# Fitting a nanobody to the helical face of a DUF1841 protein

How does a binder cover an oily patch while satisfying the polar groups around it? That is the problem posed by this site on the DUF1841 family protein of Pelagicoccus enzymogenes, where helices and adjoining loops set methionine, leucine, isoleucine and aromatic rings beside serine, glutamine and glutamate. Nothing here has been measured: all structures and outcomes are computed.

Target sequence, possibly one domain of the protein: MEENPRAKAAILEAVREQISSPESPYVGEHYKRLLDSGHDEQEVLELLGSVLAAEMWEISVQGRAFNEAQYIDRLAQLPDTSWMDEA

Starting nanobody: EVQLQASGGGLVQAGGSLRLSCAASRSISSFLLMGWYRQAPGKQRELVASILKFGITHYPDSVKGRFAISRDNAENTVYLQMNSLKPEDTAVYYCNTITPLLKEFWGQGTQVTVSS

Predicted structure:
């Protein structure tokens, strides 16, 4: 998949919305955890965004429903993104 | 709080075309993903087209090259253009969306019937 600045901006905007929403408290918790571990904010947003982008891609290709348990699990693994490389 | 209205179904002969519409109660520019699904009697619902907010589309092999998803932000409407229709395409068609908070909303179905 090619990098698309408009796509990246849209993903990061959705991440910011999730961080501030009481409906997705786990996103805000991992945002704080990653900041507290020493990552700068742009890096944290991009890490969170990689999980969201993967979820949206899988839904768009496979037609599956949102998998909240998997989403939470992938967020908890950050900054490790090795799940993206496994087949 | 997102309401979707699917329409445009009907009876068509094999080889014909139909265009389905999915009108949204809110600006579709904010949705991360919109999709069209279909379900024939006794079968599982299956994806037939998806469009991501930034315009990338996906189709399963069964409809690729025959179906096209598009959107019109000014009309708050997503379309499914269905060409070269086959009896196997007979199903109830549904549209859905996913918001930035990962909430899914579904429209009521519209029946498509393709006669031989």
């Amino acid at each position: 998949m090619e990098e698309n600045p408009r796509a990246k901006a849209a993903i990061l905007e959705a991440v910011r919305e999730q961080i501030s929403s009481p409906e997705s408290p786990y996103v805000g918790e991992h945002y704080k955890r990653l900041l507290d571990s020493g990552h700068d904010e742009q890096e944290v947003l991009e890490l969170l965004g990689s999980v969201l982008a993967a979820e949206m891609w899988e839904i768009s290709v496979q037609g599956r429903a949102f998998n909240e348990a998997q989403y939470i699990d992938r967020l908890a693994q950050l900054p490790d993104t090795s799940w993206m490389d496994e087949a | 709080e997102v309401q979707l209205q699917a329409s445009g179904g009907g009876l068509v002969q094999a080889g014909g075309s139909l265009r389905l519409s999915c009108a949204a109660s809110r600006s579709i520019s904010s949705f991360l993903l919109m999709g069209w699904y279909r379900q024939a009697p006794g079968k599982q619902r299956e994806l037939v087209a998806s469009i991501l907010k930034f315009g990338i589309t996906h189709y399963p092999d069964s409809v690729k090259g025959r179906f096209a998803i598009s959107r019109d932000n000014a009309e708050n409407t997503v379309y499914l253009q269905m060409n070269s229709l086959k009896p196997e395409d007979t199903a109830v068609y549904y549209c859905n969306t996913i918001t930035p908070l990962l909430k899914e909303f579904w429209g009521q179905g519209t029946q498509v019937t393709v006669s031989s």

Numbering runs sequentially along each chain and follows no antibody scheme. Each design alters the running best, initially the starting nanobody, and its substitutions are dropped unless they are said to carry forward.

## 1. L52I and H58Y

Problem: Is predicted binding to the target enhanced by L52I with H58Y?

Solution: No, greatly diminished. In the binder's CDR2 loop, L52 rests against target S60, and H58 against target W57, S60 and V61. The new design cannot be placed reliably, so its contacts offer no explanation.

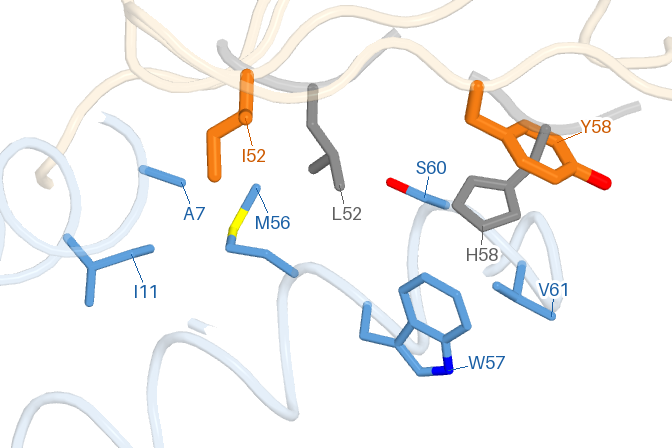
L52I and H58Y near target M56, W57, S60 and V61, with old side chains gray, new ones orange and target residues blue. In every panel, a dashed line is a polar contact in that particular model; the text goes by what most predictions agree on, which may be fewer bonds.

## 2. L101G

Problem: What does L101G do to predicted affinity?

Solution: Reduces it. This CDR3 leucine lies across target E17, Q18 and S21, whereas glycine only grazes target S21, E23 and S24. Removing the side chain probably sacrifices packing and loosens the loop.

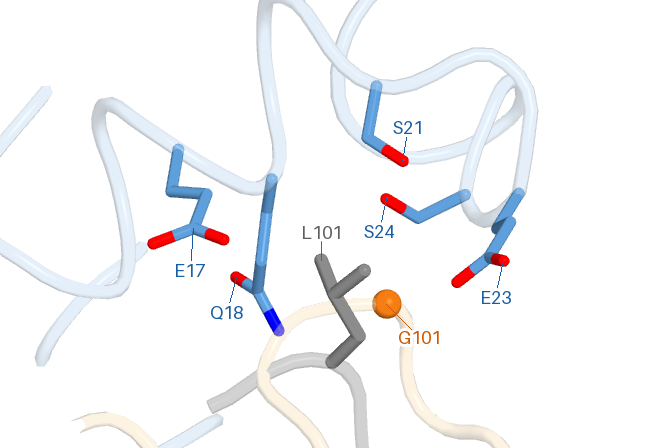
L101G beside target E17, Q18, S21, E23 and S24.

## 3. L33F and S50F

Problem: Are L33F and S50F together expected to improve, impair or maintain binding?

Solution: They likely impair it severely. Binder L33, in CDR1, touches target I59 and S60, while binder S50, in CDR2, hydrogen-bonds to the backbone of target S60. No dependable complex emerges afterward. Phenylalanine cannot form that bond, and two rings may crowd the spot.

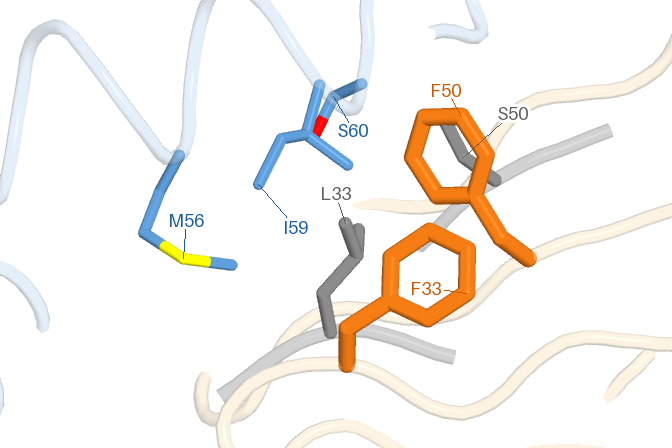
L33F and S50F beside target M56, I59 and S60.

## 4. S50F and L102N

Problem: Does S50F with L102N enhance modelled binding?

Solution: No, it falls sharply, and the binder's position becomes uncertain. Binder L102, in CDR3, normally sits among target L52, M56, F66 and Y71, an unpromising setting for polar asparagine. The serine that bonds to target S60 also disappears, so either substitution could be responsible.

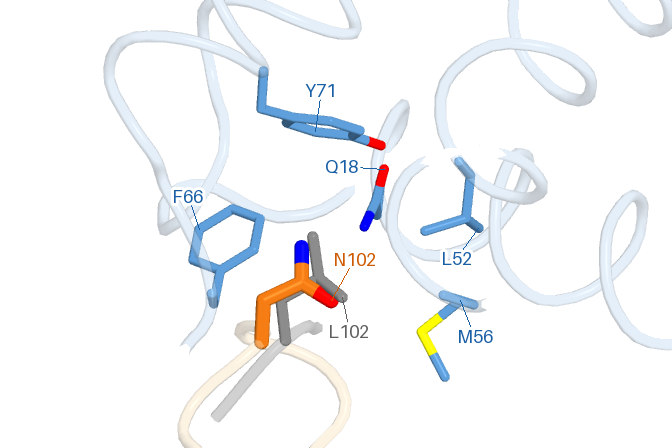
L102N among target L52, M56, F66 and Y71.

## 5. L52S and H58W

Problem: What do L52S and H58W do to computed affinity?

Solution: They reduce it greatly. Serine removes a nonpolar side chain beside target S60, while tryptophan adds bulk where histidine meets target W57, S60 and V61. Without a trustworthy structure, the cause stays open.

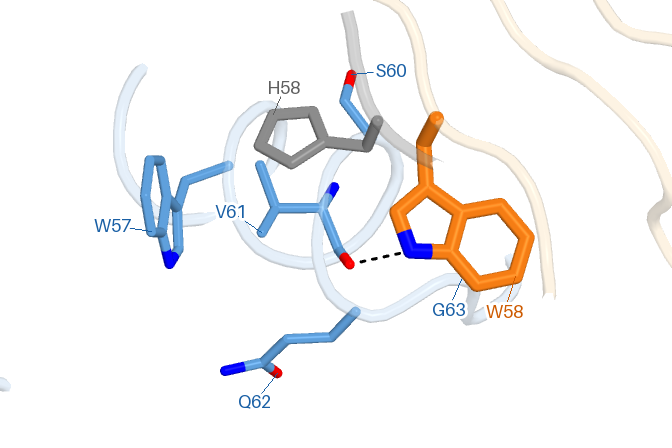
H58W near target W57, S60, V61, Q62 and G63.

## 6. H58N

Problem: Is H58N predicted to improve, impair or maintain binding?

Solution: It likely improves it. Asparagine keeps histidine's contacts with target W57, S60 and V61 and adds a hydrogen bond to that serine, suggesting that a compact amide has suitable reach. Binder L32 also picks up target L52. H58N carries forward into the running best.

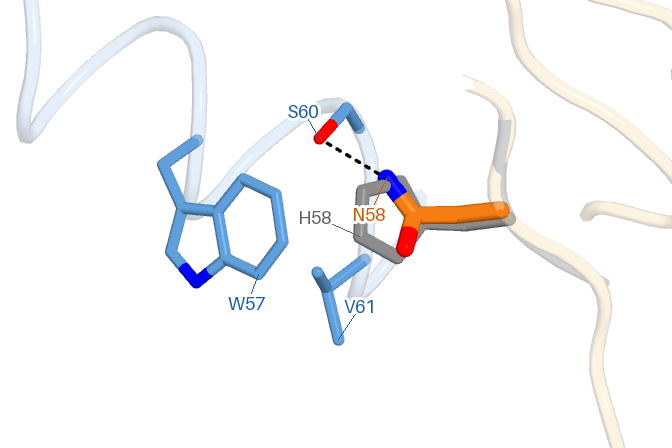
H58N beside target W57, S60 and V61.

## 7. L33S and L52F

Problem: Is computed binding enhanced by L33S with L52F?

Solution: No, greatly diminished. In the running best, binder L33 meets target I59 and S60, and binder L52 meets target M56, W57 and S60. Lost packing at one position or crowding at the other is plausible, but no credible arrangement emerges to show either.

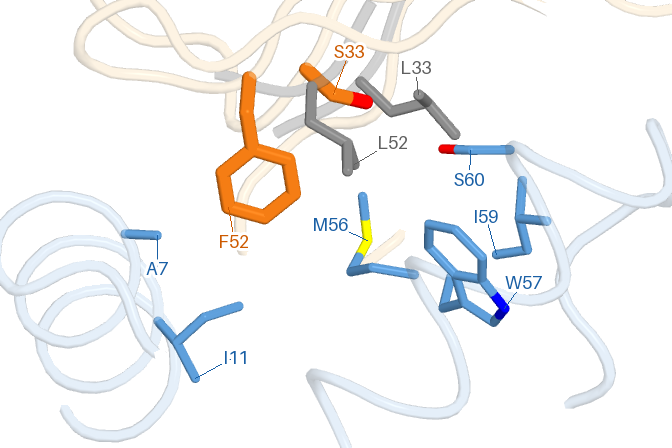
L33S and L52F near target M56, W57, I59 and S60.

## 8. L102V and K103N

Problem: How do L102V and K103N affect predicted affinity?

Solution: They reduce it. Valine retains target F66 but no longer reaches target L52, M56 or Y71. Next door, lysine's salt bridge to target E23 becomes a hydrogen bond from neutral asparagine. Both the emptier pocket and the lost charge pair may contribute.

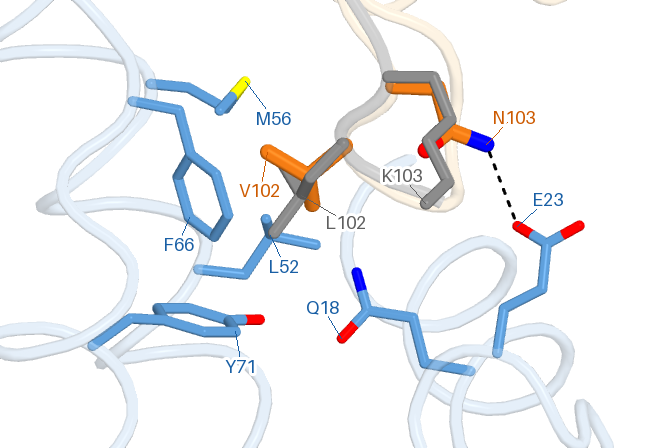
L102V and K103N with target E23, L52, M56, F66 and Y71.

## 9. L32V

Problem: Should L32V be expected to improve, impair or maintain binding?

Solution: It likely impairs it. The shorter CDR1 side chain keeps target M56 but loses target A14 and L52, and binder I98 parts from target M56. A new salt bridge between binder K53 and target E13 apparently cannot offset the thinner packing in this design.

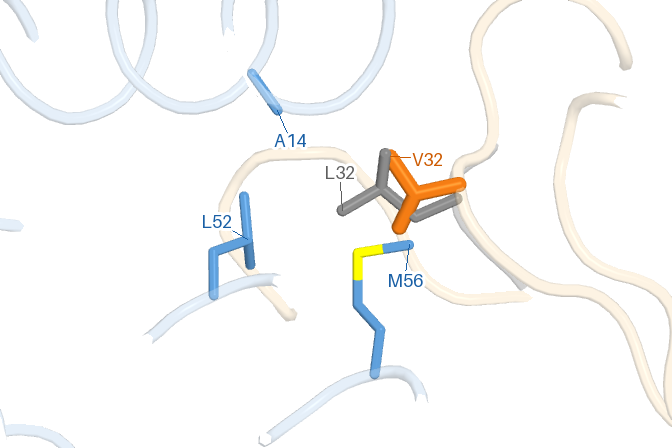
L32V beside target A14, L52 and M56.

## 10. L32K and N58D

Problem: Do L32K and N58D enhance predicted binding?

Solution: No, they diminish it severely, leaving no reliable bound structure. Lysine brings charge to a position facing nonpolar target A14, L52 and M56, while aspartate replaces the amide bonded to target S60. Stripping water from either charge could be costly.

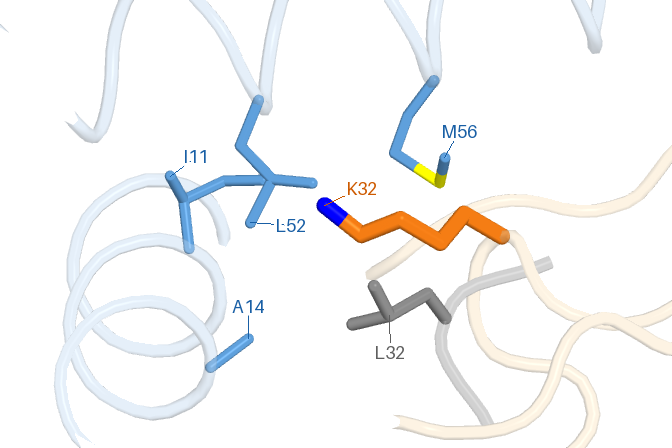
L32K, laid onto the earlier design's pose, near target I11, A14, L52 and M56.

## 11. L101V

Problem: What does L101V do to modelled affinity?

Solution: Reduces it greatly. Valine keeps target E17 and S21 but trades target Q18 for E23. Farther away, binder S50 loses its packing and backbone bond with target S60, and framework Y37 leaves target G63. Despite some new CDR3 contacts, the whole binder seems to sit less well.

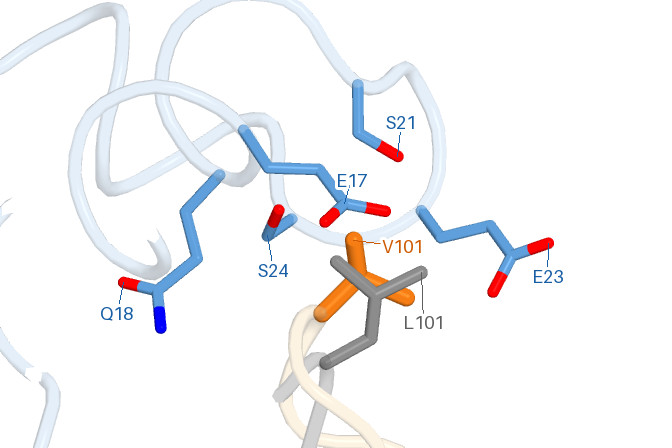
L101V near target E17, Q18, S21 and E23.

## 12. F54W, N58D and L102M

Problem: Do F54W, N58D and L102M improve, impair or maintain computed binding?

Solution: They likely impair it badly. In CDR2, tryptophan exchanges target R6 for I11, while aspartate touches only target V61 and forfeits the hydrogen bond to target S60. Methionine keeps most of leucine's pocket but misses target Y71. The cost cannot be pinned on any one substitution.

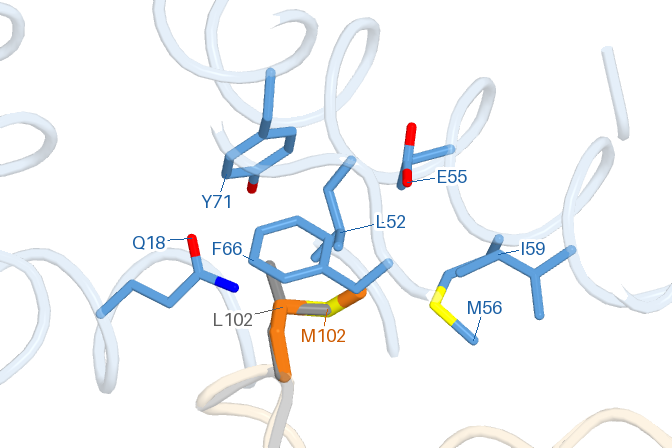
L102M among target L52, M56, F66 and Y71.

## 13. F54D, N58Y and L101V

Problem: Is modelled binding enhanced by F54D, N58Y and L101V?

Solution: No, greatly diminished. Aspartate keeps only target A7, where phenylalanine also covers target R6 and A10. Tyrosine loses target W57 and the bond to target S60, and valine again leaves target Q18. Since L101V alone is already very costly here, the others' share is unclear.

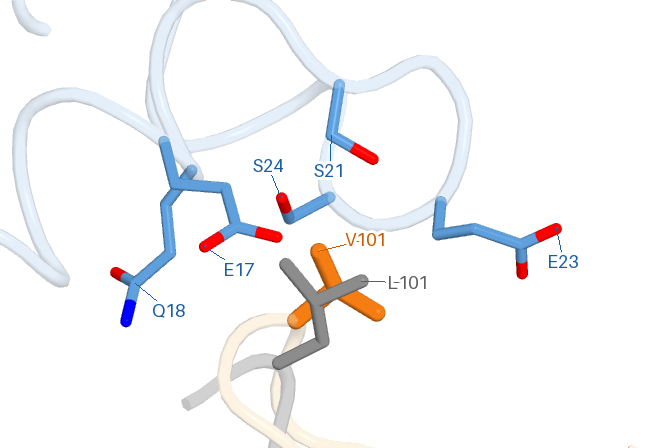
L101V beside target E17, Q18, S21, E23 and S24.

## 14. L33F

Problem: What does L33F alone do to predicted affinity?

Solution: Reduces it sharply. The ring still touches target I59 and S60, but binder S50 swaps its packing and backbone bond at target S60 for a bond to the side chain, and binder Y37 loses target G63. The extra bulk probably displaces its neighbours.

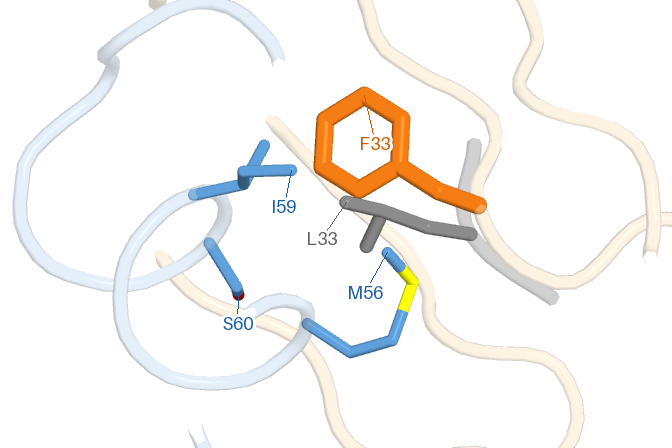
L33F against target M56, I59 and S60.

## 15. E104I

Problem: Is E104I expected to improve, impair or maintain binding?

Solution: It likely impairs it greatly. This CDR3 glutamate hydrogen-bonds to the backbone of target F66, which isoleucine merely brushes. A hydrocarbon side chain cannot accept that bond, and its loss is the simplest explanation.

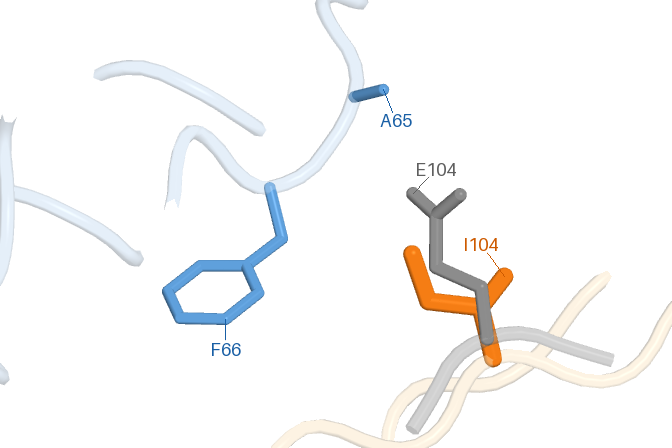
E104I beside target A65 and F66.

## 16. L32V, L101V and L102F

Problem: Is predicted binding enhanced by L32V, L101V and L102F together?

Solution: Yes, enhanced. Phenylalanine keeps target L52, M56, F66 and Y71 and extends to target E55 and I59. Binder V101 now touches target Q18 and E23, binder V32 retains only target M56, and binder K53 pairs with target E13.

Each valine is unfavourable alone, so the ring may compensate for them, or they may make room for it. L102F is not tested alone, and the gain belongs to the combination. All three carry forward.

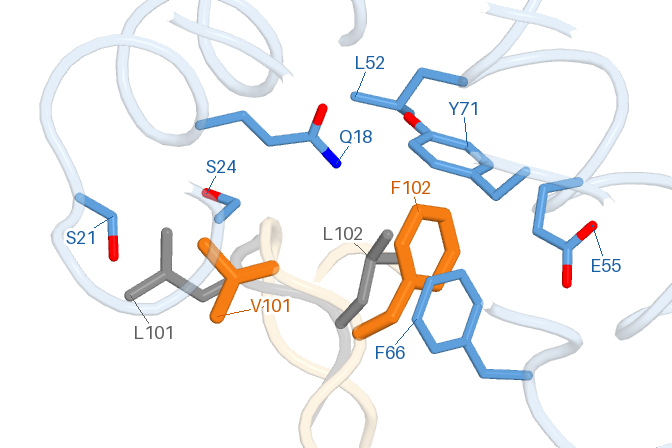
L102F and L101V with target Q18, L52, E55, F66 and Y71.

## 17. N58Q and P100N

Problem: What do N58Q and P100N do to computed affinity?

Solution: They reduce it greatly. The longer glutamine loses target W57 and V61 and the hydrogen bond to target S60. In CDR3, asparagine preserves proline's contacts and adds a bond to target E17, but binder S50 and E104 both lose their bonds to the target backbone. The local gain seems outweighed by wider disruption.

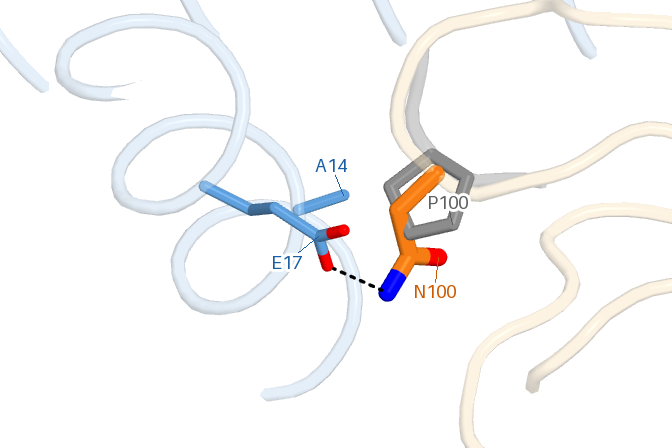
P100N beside target A14 and E17.

## 18. L52N and F54Y

Problem: Do L52N and F54Y improve, impair or maintain modelled binding?

Solution: They likely impair it severely. Binder L52 lies against target M56, W57 and S60, and binder F54 against target A7 and I11. Added polarity may suit these largely nonpolar surfaces poorly, though the new complex is too uncertain to tell.

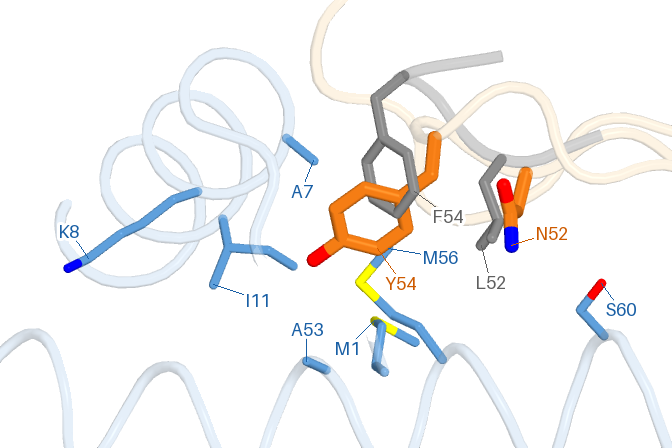
L52N and F54Y near target A7, I11, M56 and S60.

## 19. L33I and K53D

Problem: Is computed binding enhanced by L33I with K53D?

Solution: Yes, enhanced. Isoleucine keeps target I59 and shifts from target S60 to M56, which binder F54 now also reaches. Aspartate gives up the salt bridge to target E13 and only skims target A10 and M56. Closer packing around the methionine may outweigh that loss, although neither substitution is isolated. Both carry forward.

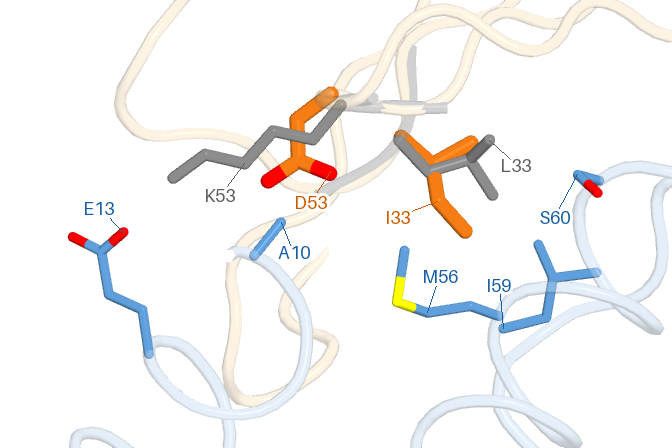
L33I and K53D with target A10, E13, M56, I59 and S60.

## The resulting nanobody

Design 19 is the best overall, carrying L32V, L33I, K53D, H58N, L101V and L102F. It is predicted to be far better than the starting nanobody, and its interface is modelled with confidence.

Final sequence: EVQLQASGGGLVQAGGSLRLSCAASRSISSFVIMGWYRQAPGKQRELVASILDFGITNYPDSVKGRFAISRDNAENTVYLQMNSLKPEDTAVYYCNTITPVFKEFWGQGTQVTVSS

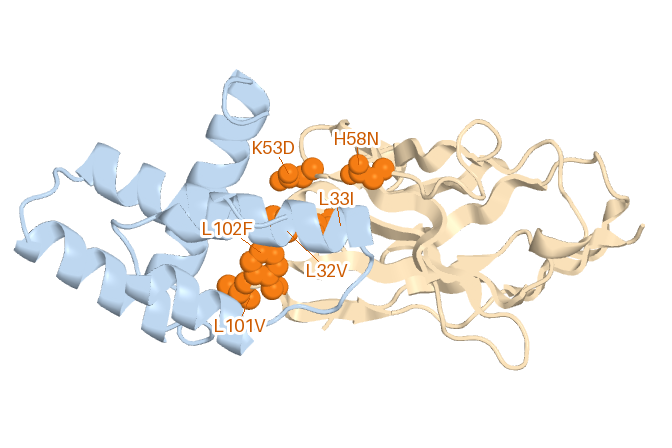
The whole final complex, with the target pale blue, the binder pale orange and side chains that differ from the start as orange spheres.

## What does this target want from a binder?

The predictions favor a nonpolar core around target M56, built from binder V32, I33, F54 and F102. Position 102 does best with a large hydrophobic side chain reaching target L52, I59, F66 and Y71, and valines at binder positions 32 and 101 are favored only in company with that phenylalanine. Binder position 33 appears to need an aliphatic side chain of leucine's size.

Around the core, they favor precisely placed hydrogen bonds: binder S50 and N58 to target S60, binder E104 to the backbone of target F66, and the backbone of binder P100 to target Q18. The salt bridge to target E13 appears dispensable.

Single substitutions argue against phenylalanine at binder position 33, glycine at 101 and isoleucine at 104. Less directly, combined substitutions warn against a ring at 50, charge at 32, polar residues at 52, 54 or 102, and anything larger or acidic in place of N58. Above all, the predictions favor judging neighbouring substitutions together, since one that costs affinity alone can belong to a better combination.